A nanobody against an archaeal site-specific integrase

The starting design was a nanobody (VHH) modelled with all three CDR loops against a largely helical patch of a site-specific integrase from Archaea. Every structure and binding outcome described here came from computation, and none was measured.

Target sequence, possibly a single domain of the protein: MRAKYVRLLEDPDVRRWFDNLAAKSIVTATVYLRTLGLYCELNGTDPKAILKFAKTKAFRDGFTDFIRRMERDGKAGSYLARFKKVLHRWLSYNGVNVKLKVNIRGESDTPRIAGERVQTRRSLTES

Starting nanobody: QVQLVESGGGMVQPGGSLRLSCAASGFTFEGGQLSWVRRAPGKGPEWVSTIALYTGFISYADSVKGRFTISRDNAKNTLYLQMNSLKPEDTALYYCARSLFASSIDGIDHWGQGTQVTVSS

In silico complex, binder last:
Amino acid sequence: MRAKYVRLLEDPDVRRWFDNLAAKSIVTATVYLRTLGLYCELNGTDPKAILKFAKTKAFRDGFTDFIRRMERDGKAGSYLARFKKVLHRWLSYNGVNVKLKVNIRGESDTPRIAGERVQTRRSLTES
Amino acid sequence: QVQLVESGGGMVQPGGSLRLSCAASGFTFEGGQLSWVRRAPGKGPEWVSTIALYTGFISYADSVKGRFTISRDNAKNTLYLQMNSLKPEDTALYYCARSLFASSIDGIDHWGQGTQVTVSS
């Protein structure tokens, strides 16, 4: 099962990205590779296609919809935030500047403000 | 055990339509991807379309976009390919395939037996 995501390393750009991460932490690199692979599996895409379509509305909307589906399936905010972080790292390493603006409840460890403030703000400003 | 069985192929004139089916068994439609891949006479395999089973996201090769529609029926564990405005170059053996991601043909871990589509005047 884990061997499936290591096949992403057959792409030289993925290999360079992985090796760069692994220079600091092999554990982090492994988690990031798995997260990228799982994203691709669940969304019917691959790392090259992510780079190609990253600046489109369809890509940004699809990411938002993916996050909302996983929230409805009960996934924790910190787990979901990893997808956003990993995609940003993949994109930025390859010179693609895109900011995924989806808000994820529980993403932040700030004790006073995270999920409740985000929820209250969305509730009050909905038009 | 994963099994993929295609049906619905046949002969049709240019401009015609066909609907292919792929009966799937041995896994649930919760993760991974199902794809249609075709092999024309004398050519290597060509990816046609993919549906991601978790999100329902769909993609098409440029050569079929606007003419082919992939869909599924989860209750019947069946994948479909509606092929409209068929051209002679669509003549091929059409396979249903399962993969973890849509990167390349090398990512496919199960193939069906294929169903023949022939488009000729």
């Amino acid at each position: 099962m884990r061997a499936k995501y290591v096949r992403l390393l057959e792409d030289p750009d993925v290999r360079r990205w992985f090796d760069n991460l692994a220079a600091k932490s092999i554990v982090t690199a492994t988690v990031y590779l798995r997260t990228l692979g799982l994203y691709c599996e669940l969304n019917g895409t691959d790392p090259k296609a992510i780079l190609k379509f990253a600046k489109t509305k369809a890509f940004r909307d699809g990411f938002t919809d993916f996050i909302r589906r996983m929230e409805r399936d009960g996934k924790a905010g910190s787990y979901l935030a990893r997808f956003k972080k990993v995609l940003h790292r993949w994109l930025s390493y390859n010179g693609v500047n895109v900011k995924l603006k989806v808000n994820i409840r529980g993403e932040s460890d700030t004790p006073r403000i995270a999920g409740e403030r985000v929820q209250t703000r969305r509730s009050l400003t909905e038009s | 055990q994963v099994q993929l069985v295609e049906s619905g192929g046949g002969m049709v004139q240019p401009g015609g339509s066909l609907r292919l089916s792929c009966a799937a068994s041995g896994f649930t439609f919760e993760g991974g991807q199902l794809s249609w891949v075709r092999r024309a006479p004398g050519k290597g395999p060509e990816w046609v379309s993919t549906i991601a089973l978790y999100t329902g996201f769909i993609s098409y090769a440029d050569s079929v976009k606007g003419r082919f529609t992939i869909s599924r029926d989860n209750a019947k564990n069946t994948l479909y390919l509606q092929m409209n405005s068929l051209k002679p170059e669509d003549t091929a053996l059409y396979y249903c395939a399962r993969s973890l991601f849509a990167s390349s043909i090398d990512g496919i871990d199960h193939w069906g037996q294929g169903t023949q589509v022939t488009v000729s005047s």

Residues are numbered sequentially along each chain, not by an antibody scheme. In CDR1, Gln33 hydrogen-bonded to the backbone of target Cys40 and Glu41. In CDR2, Ala52 and Thr55 rested against target Asn43, and Thr55 also bonded to the backbone of target Leu42. Their neighbour Tyr54 lay among target Leu42, Phe66, Arg69 and Met70, with hydrogen bonds from its backbone to Arg69 and from its side chain to Asp73. In CDR3, Leu100 met target Lys4 and Glu41, Phe101 met target Leu8 and Cys40, and the backbone of Asp106 bonded to target Arg7. Each mutant was made from the best nanobody so far, called the reference, and compared with it.

Changing aspartate 106 to serine left predicted affinity about the same. The backbone hydrogen bond to target Arg7 survived, and binder Phe101 lost its contact with target Cys40 at no evident cost.

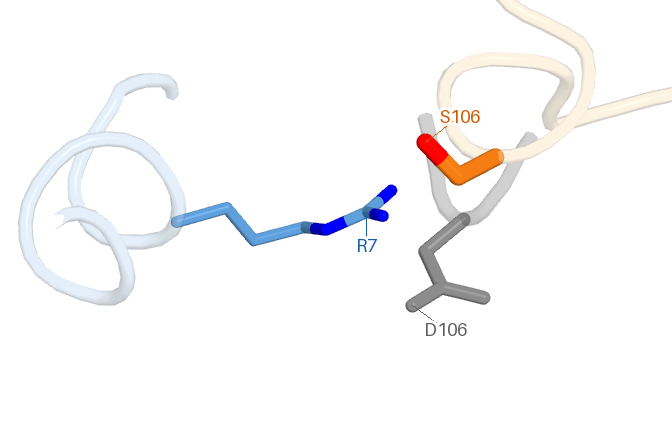
Aspartate 106 to serine beside target Arg7, with the old side chain gray, the new one orange and the target blue. The close-ups each come from a single predicted structure, whose polar contacts are dashed; a bond that most other predictions lack is treated as absent in the text.

Aspartate 106 to glutamine also made little difference to the modelled interaction. The bond to target Arg7 again came from the main chain, which probably explains why either replacement was tolerated. The starting design remained the reference.

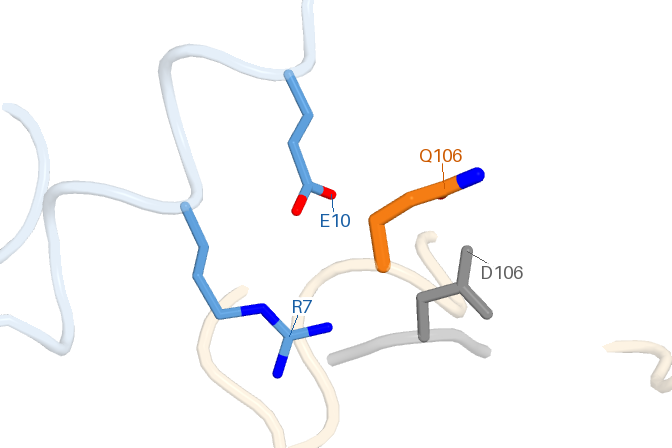
Aspartate 106 to glutamine, with target Arg7 and Glu10.

Alanine 52 to asparagine was predicted to weaken binding. The alanine methyl had rested on target Asn43, whereas the mutant could not be placed reliably. A larger, polar group may fit poorly there.

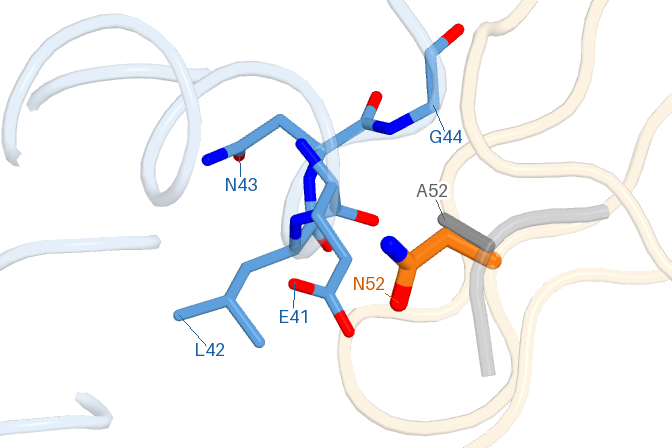
Alanine 52 to asparagine, overlaid on the reference pose, with target Glu41 through Gly44.

With tyrosine 54 changed to valine, predicted affinity fell. No dependable pose emerged, but a short, branched side chain presumably could neither span the surface from target Leu42 to Met70 nor replace the hydrogen bond to Asp73.

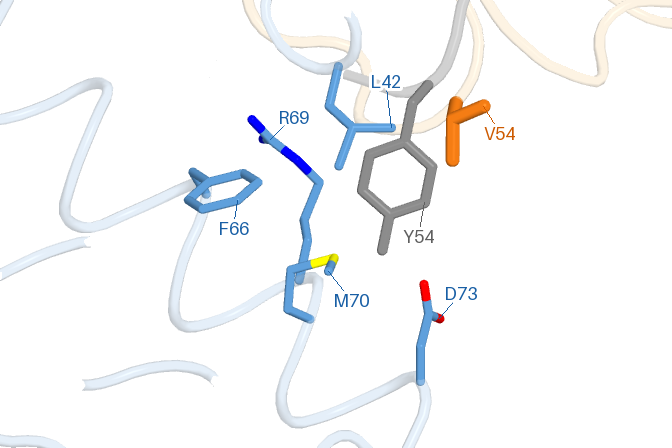
Tyrosine 54 to valine, with target Leu42, Phe66, Arg69, Met70 and Asp73.

Glycine 107 to aspartate, in CDR3, made the modelled interaction much stronger. Glycine had only grazed target Arg7, while aspartate lay against it and formed a salt bridge. Binder Phe101 gained contact with target Glu41, and binder Asp106 gave up its backbone bond to Arg7. Pairing the opposite charges seems to have more than repaid that loss. This mutant became the reference.

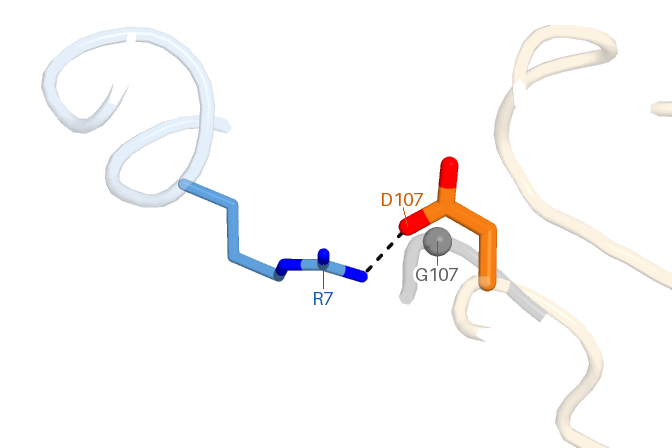
Glycine 107 to aspartate, with target Arg7.

Tyrosine 54 to leucine was expected to give a far weaker binder. The reference ring touched target Leu42, Phe66, Arg69, Met70 and Asp73, but the mutant's placement was uncertain. Taken with the valine result, this suggested that hydrophobicity alone was not enough here.

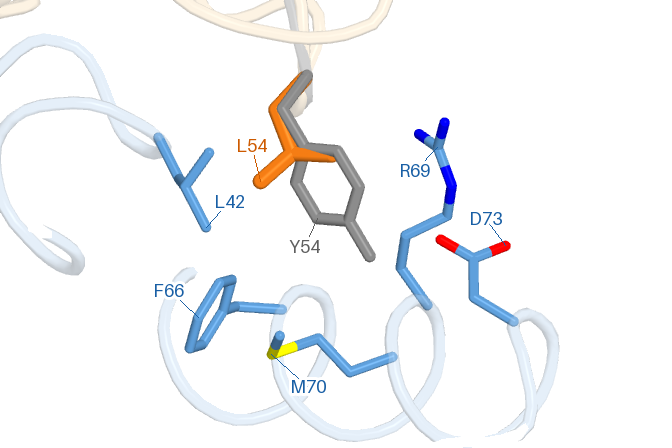
Tyrosine 54 to leucine, overlaid on the reference pose, with target Leu42, Phe66, Arg69, Met70 and Asp73.

When glutamine 33 was changed to asparagine, predicted affinity rose. Both amides hydrogen-bonded to the backbone of target Glu41, and elsewhere binder Tyr54 stopped packing against target Asp73 while keeping its hydrogen bond. These contacts did not explain the gain, though a shorter side chain may lose less freedom in making the same bond. The edit was carried forward alongside Asp107.

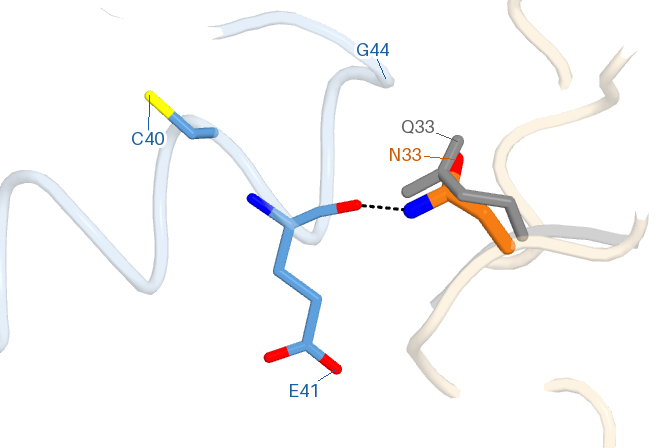
Glutamine 33 to asparagine, with target Cys40, Glu41 and Gly44.

Tyrosine 54 to phenylalanine was predicted to weaken binding greatly. The ring kept its packing and the backbone still bonded to target Arg69, but the hydrogen bond to target Asp73 was gone. Since the edit removed only the hydroxyl, it pointed to that bond as a major contribution, one that valine and leucine could not have supplied either.

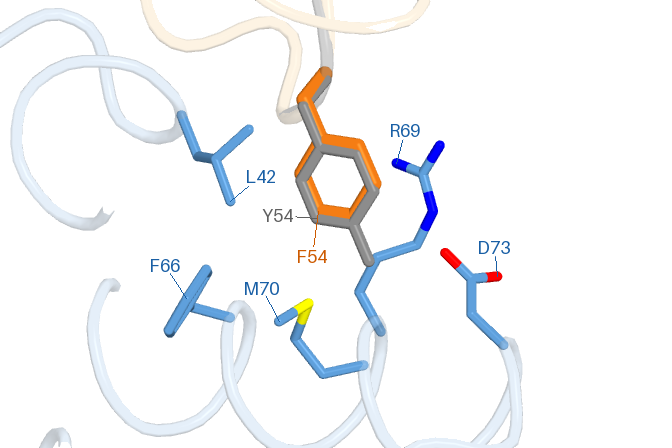
Tyrosine 54 to phenylalanine, with target Leu42, Phe66, Arg69, Met70 and Asp73.

Glycine 32 to alanine lowered predicted affinity sharply. In the reference, this CDR1 glycine bonded through its backbone to target Glu41, and the mutant had no trustworthy pose. An added methyl may have crowded the site or disfavored the loop shape behind that bond.

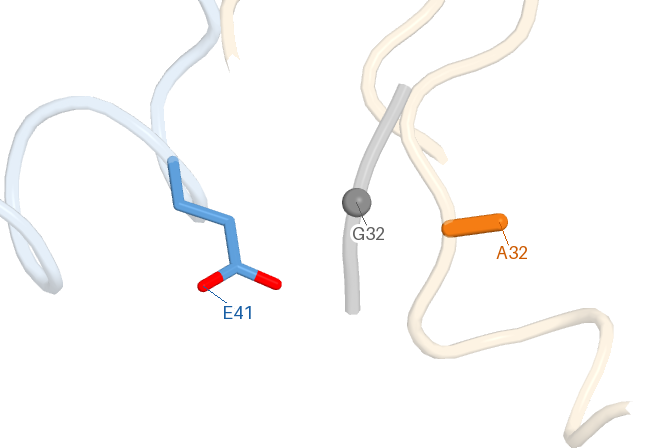
Glycine 32 to alanine, overlaid on the reference pose, with target Glu41.

The modelled interaction got much weaker on changing alanine 102 to glycine. Packing against target Gly44 gave way to a hydrogen bond between the binder's backbone and that of target Thr45. The new bond apparently did not make up for the missing methyl, and CDR3 may also have become more flexible.

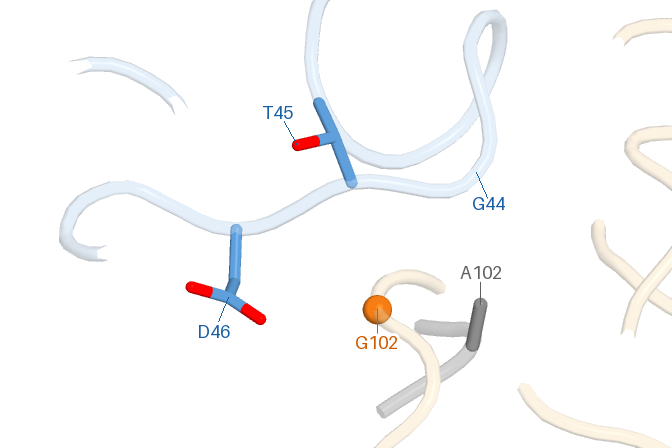
Alanine 102 to glycine, with target Gly44, Thr45 and Asp46.

Glycine 31 to phenylalanine was expected to yield a weaker binder. Glycine had only brushed target Glu41 and Leu42. The ring settled against Leu42, but binder Gly32 lost its backbone bond to Glu41, suggesting that the added packing disturbed a more useful contact next door.

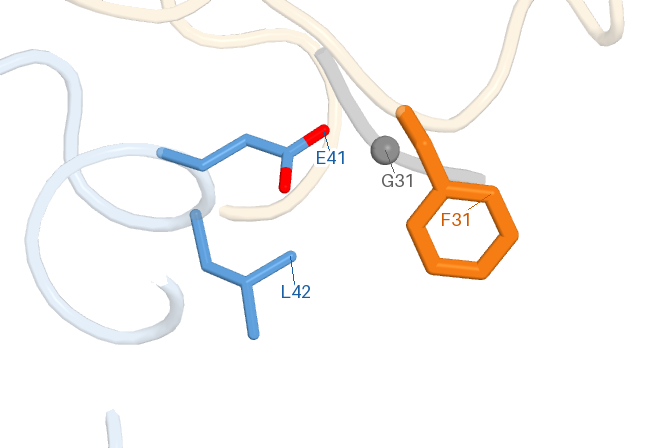
Glycine 31 to phenylalanine, with target Glu41 and Leu42.

Alanine 102 to histidine brought a large fall in predicted affinity. Histidine still touched target Gly44, but binder Phe101 lost contact with target Glu41, perhaps because the extra bulk nudged the loop. Alanine thus fared better than both a smaller and a larger residue.

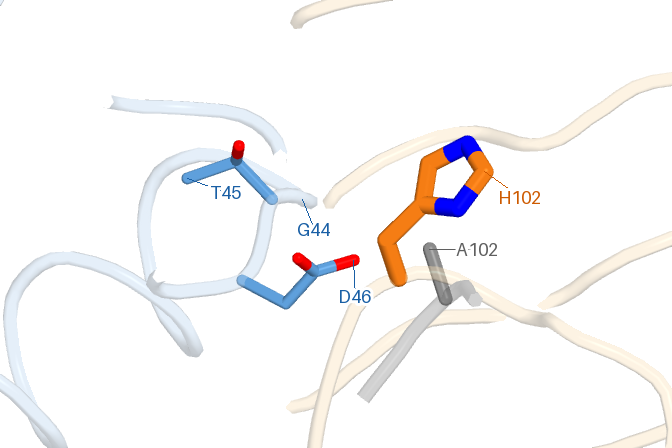
Alanine 102 to histidine, with target Gly44, Thr45 and Asp46.

Asparagine 33 to arginine left the modelled interaction far weaker. The complex was too uncertain to assign new contacts. A long, charged side chain probably suited the close approach to the backbone of target Glu41 less well than either amide.

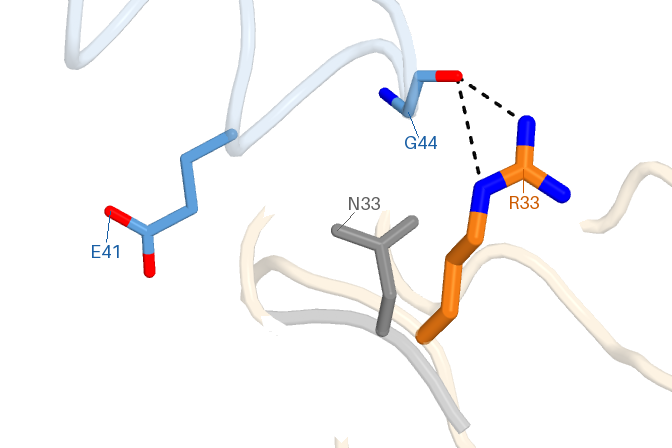
Asparagine 33 to arginine, with target Glu41 and Gly44.

Alanine 52 to serine was predicted to weaken binding substantially. Serine kept the contact with target Asn43 and added a hydrogen bond to the backbone of target Leu42. However, binder Thr55 no longer rested on Asn43, and binder Gly32 lost its bond to target Glu41. As with asparagine, a polar group here may have upset the surrounding fit.

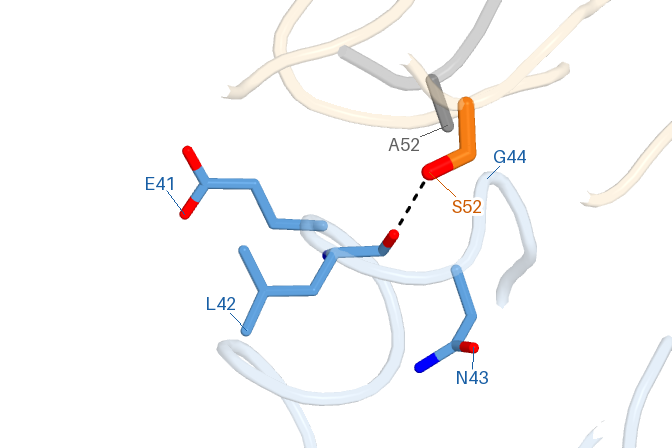
Alanine 52 to serine, with target Glu41 through Gly44.

Predicted affinity fell steeply with leucine 100 changed to aspartate. Leucine had lain against target Lys4, Tyr5 and Glu41, and the mutant found no reliable placement. Aspartate offers less nonpolar surface, and its charge may have been repelled by Glu41.

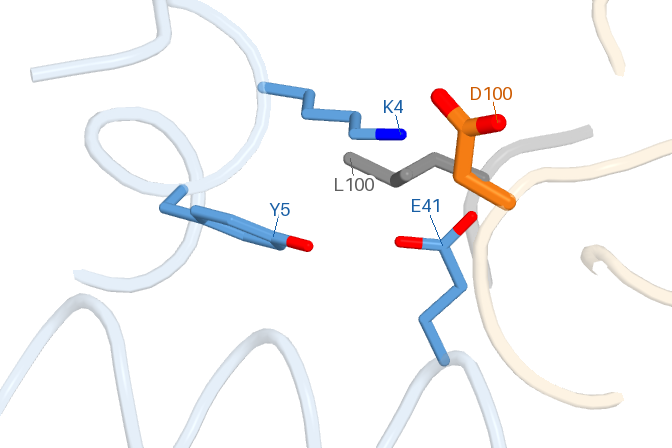
Leucine 100 to aspartate, with target Lys4, Tyr5 and Glu41.

Leucine 100 to lysine was also expected to make a much weaker binder. Lysine reached target Lys4 and Glu41 but not Tyr5, the pose shifted, and binder Gly32 lost its bond to Glu41. Neither charge was tolerated, so this site probably rewarded nonpolar packing despite its charged residues.

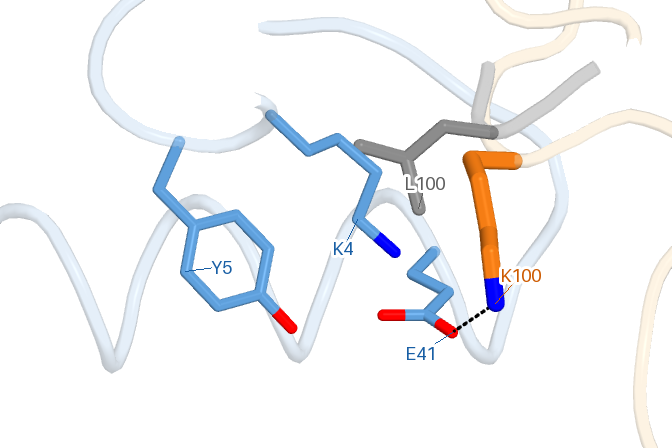
Leucine 100 to lysine, with target Lys4, Tyr5 and Glu41.

Phenylalanine 57 to isoleucine, in CDR2, was predicted to strengthen binding. Both side chains leaned on target Asn43, so the contacts offered no clear reason, although the smaller one may have fitted that loop more easily. This mutant became the reference.

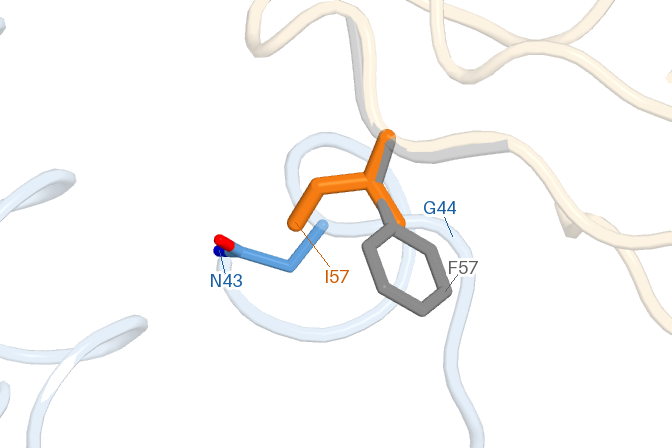
Phenylalanine 57 to isoleucine, with target Asn43 and Gly44.

Leucine 100 to tyrosine made the modelled interaction much weaker. Tyrosine kept contact with target Lys4 but lost Tyr5 and Glu41. Binder Phe101 also parted from Glu41, while binder Asp106 regained its backbone bond to target Arg7. Leucine's shape therefore seemed to matter as well as its lack of charge.

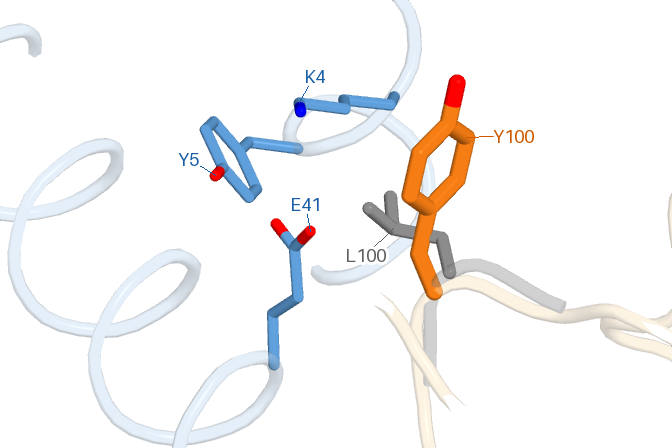
Leucine 100 to tyrosine, with target Lys4, Tyr5 and Glu41.

The best design of the series combined glycine 107 to aspartate, glutamine 33 to asparagine and phenylalanine 57 to isoleucine. Its interface was modelled with confidence, and it was expected to be a far stronger binder than the start.

Final nanobody: QVQLVESGGGMVQPGGSLRLSCAASGFTFEGGNLSWVRRAPGKGPEWVSTIALYTGIISYADSVKGRFTISRDNAKNTLYLQMNSLKPEDTALYYCARSLFASSIDDIDHWGQGTQVTVSS

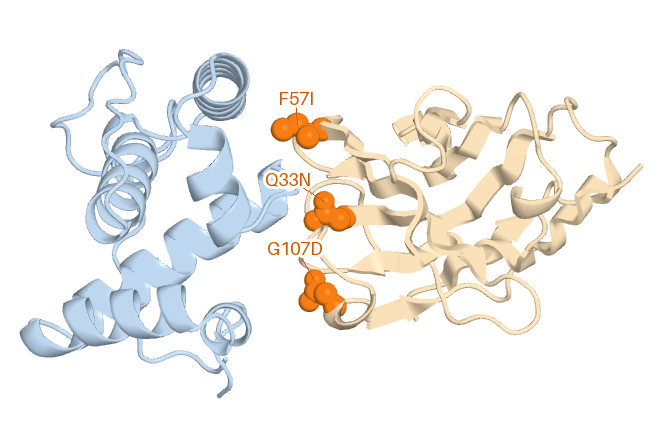
The whole final complex, with the target pale blue, the binder pale orange and the side chains that differ from the start as orange spheres.

The predictions favored a binder anchored by Tyr54, Leu100 and Asp107. Position 54 called for a ring against target Leu42, Phe66, Arg69 and Met70, together with a hydroxyl for Asp73. Position 100 suited a branched aliphatic side chain against target Lys4, Tyr5 and Glu41, and position 107 suited an acid paired with target Arg7. Binder Thr55 and Phe101 also belonged to the interface, though neither was varied.

Around those anchors, the models preferred compact binder residues: glycines at 31 and 32, asparagine at 33 for the backbone of target Glu41, alanine at 52 and isoleucine at 57 against target Asn43, and alanine at 102 against target Gly44. Position 106 accepted both neutral polar replacements in the starting design. The changes to avoid were loss of the hydroxyl at 54, charge or a tyrosine ring at 100, polar groups at 52, added bulk at 31 to 33, and either shrinking or enlarging residue 102. A new hydrogen bond or packing contact did not by itself raise predicted affinity, and needed weighing against what the rest of the interface lost.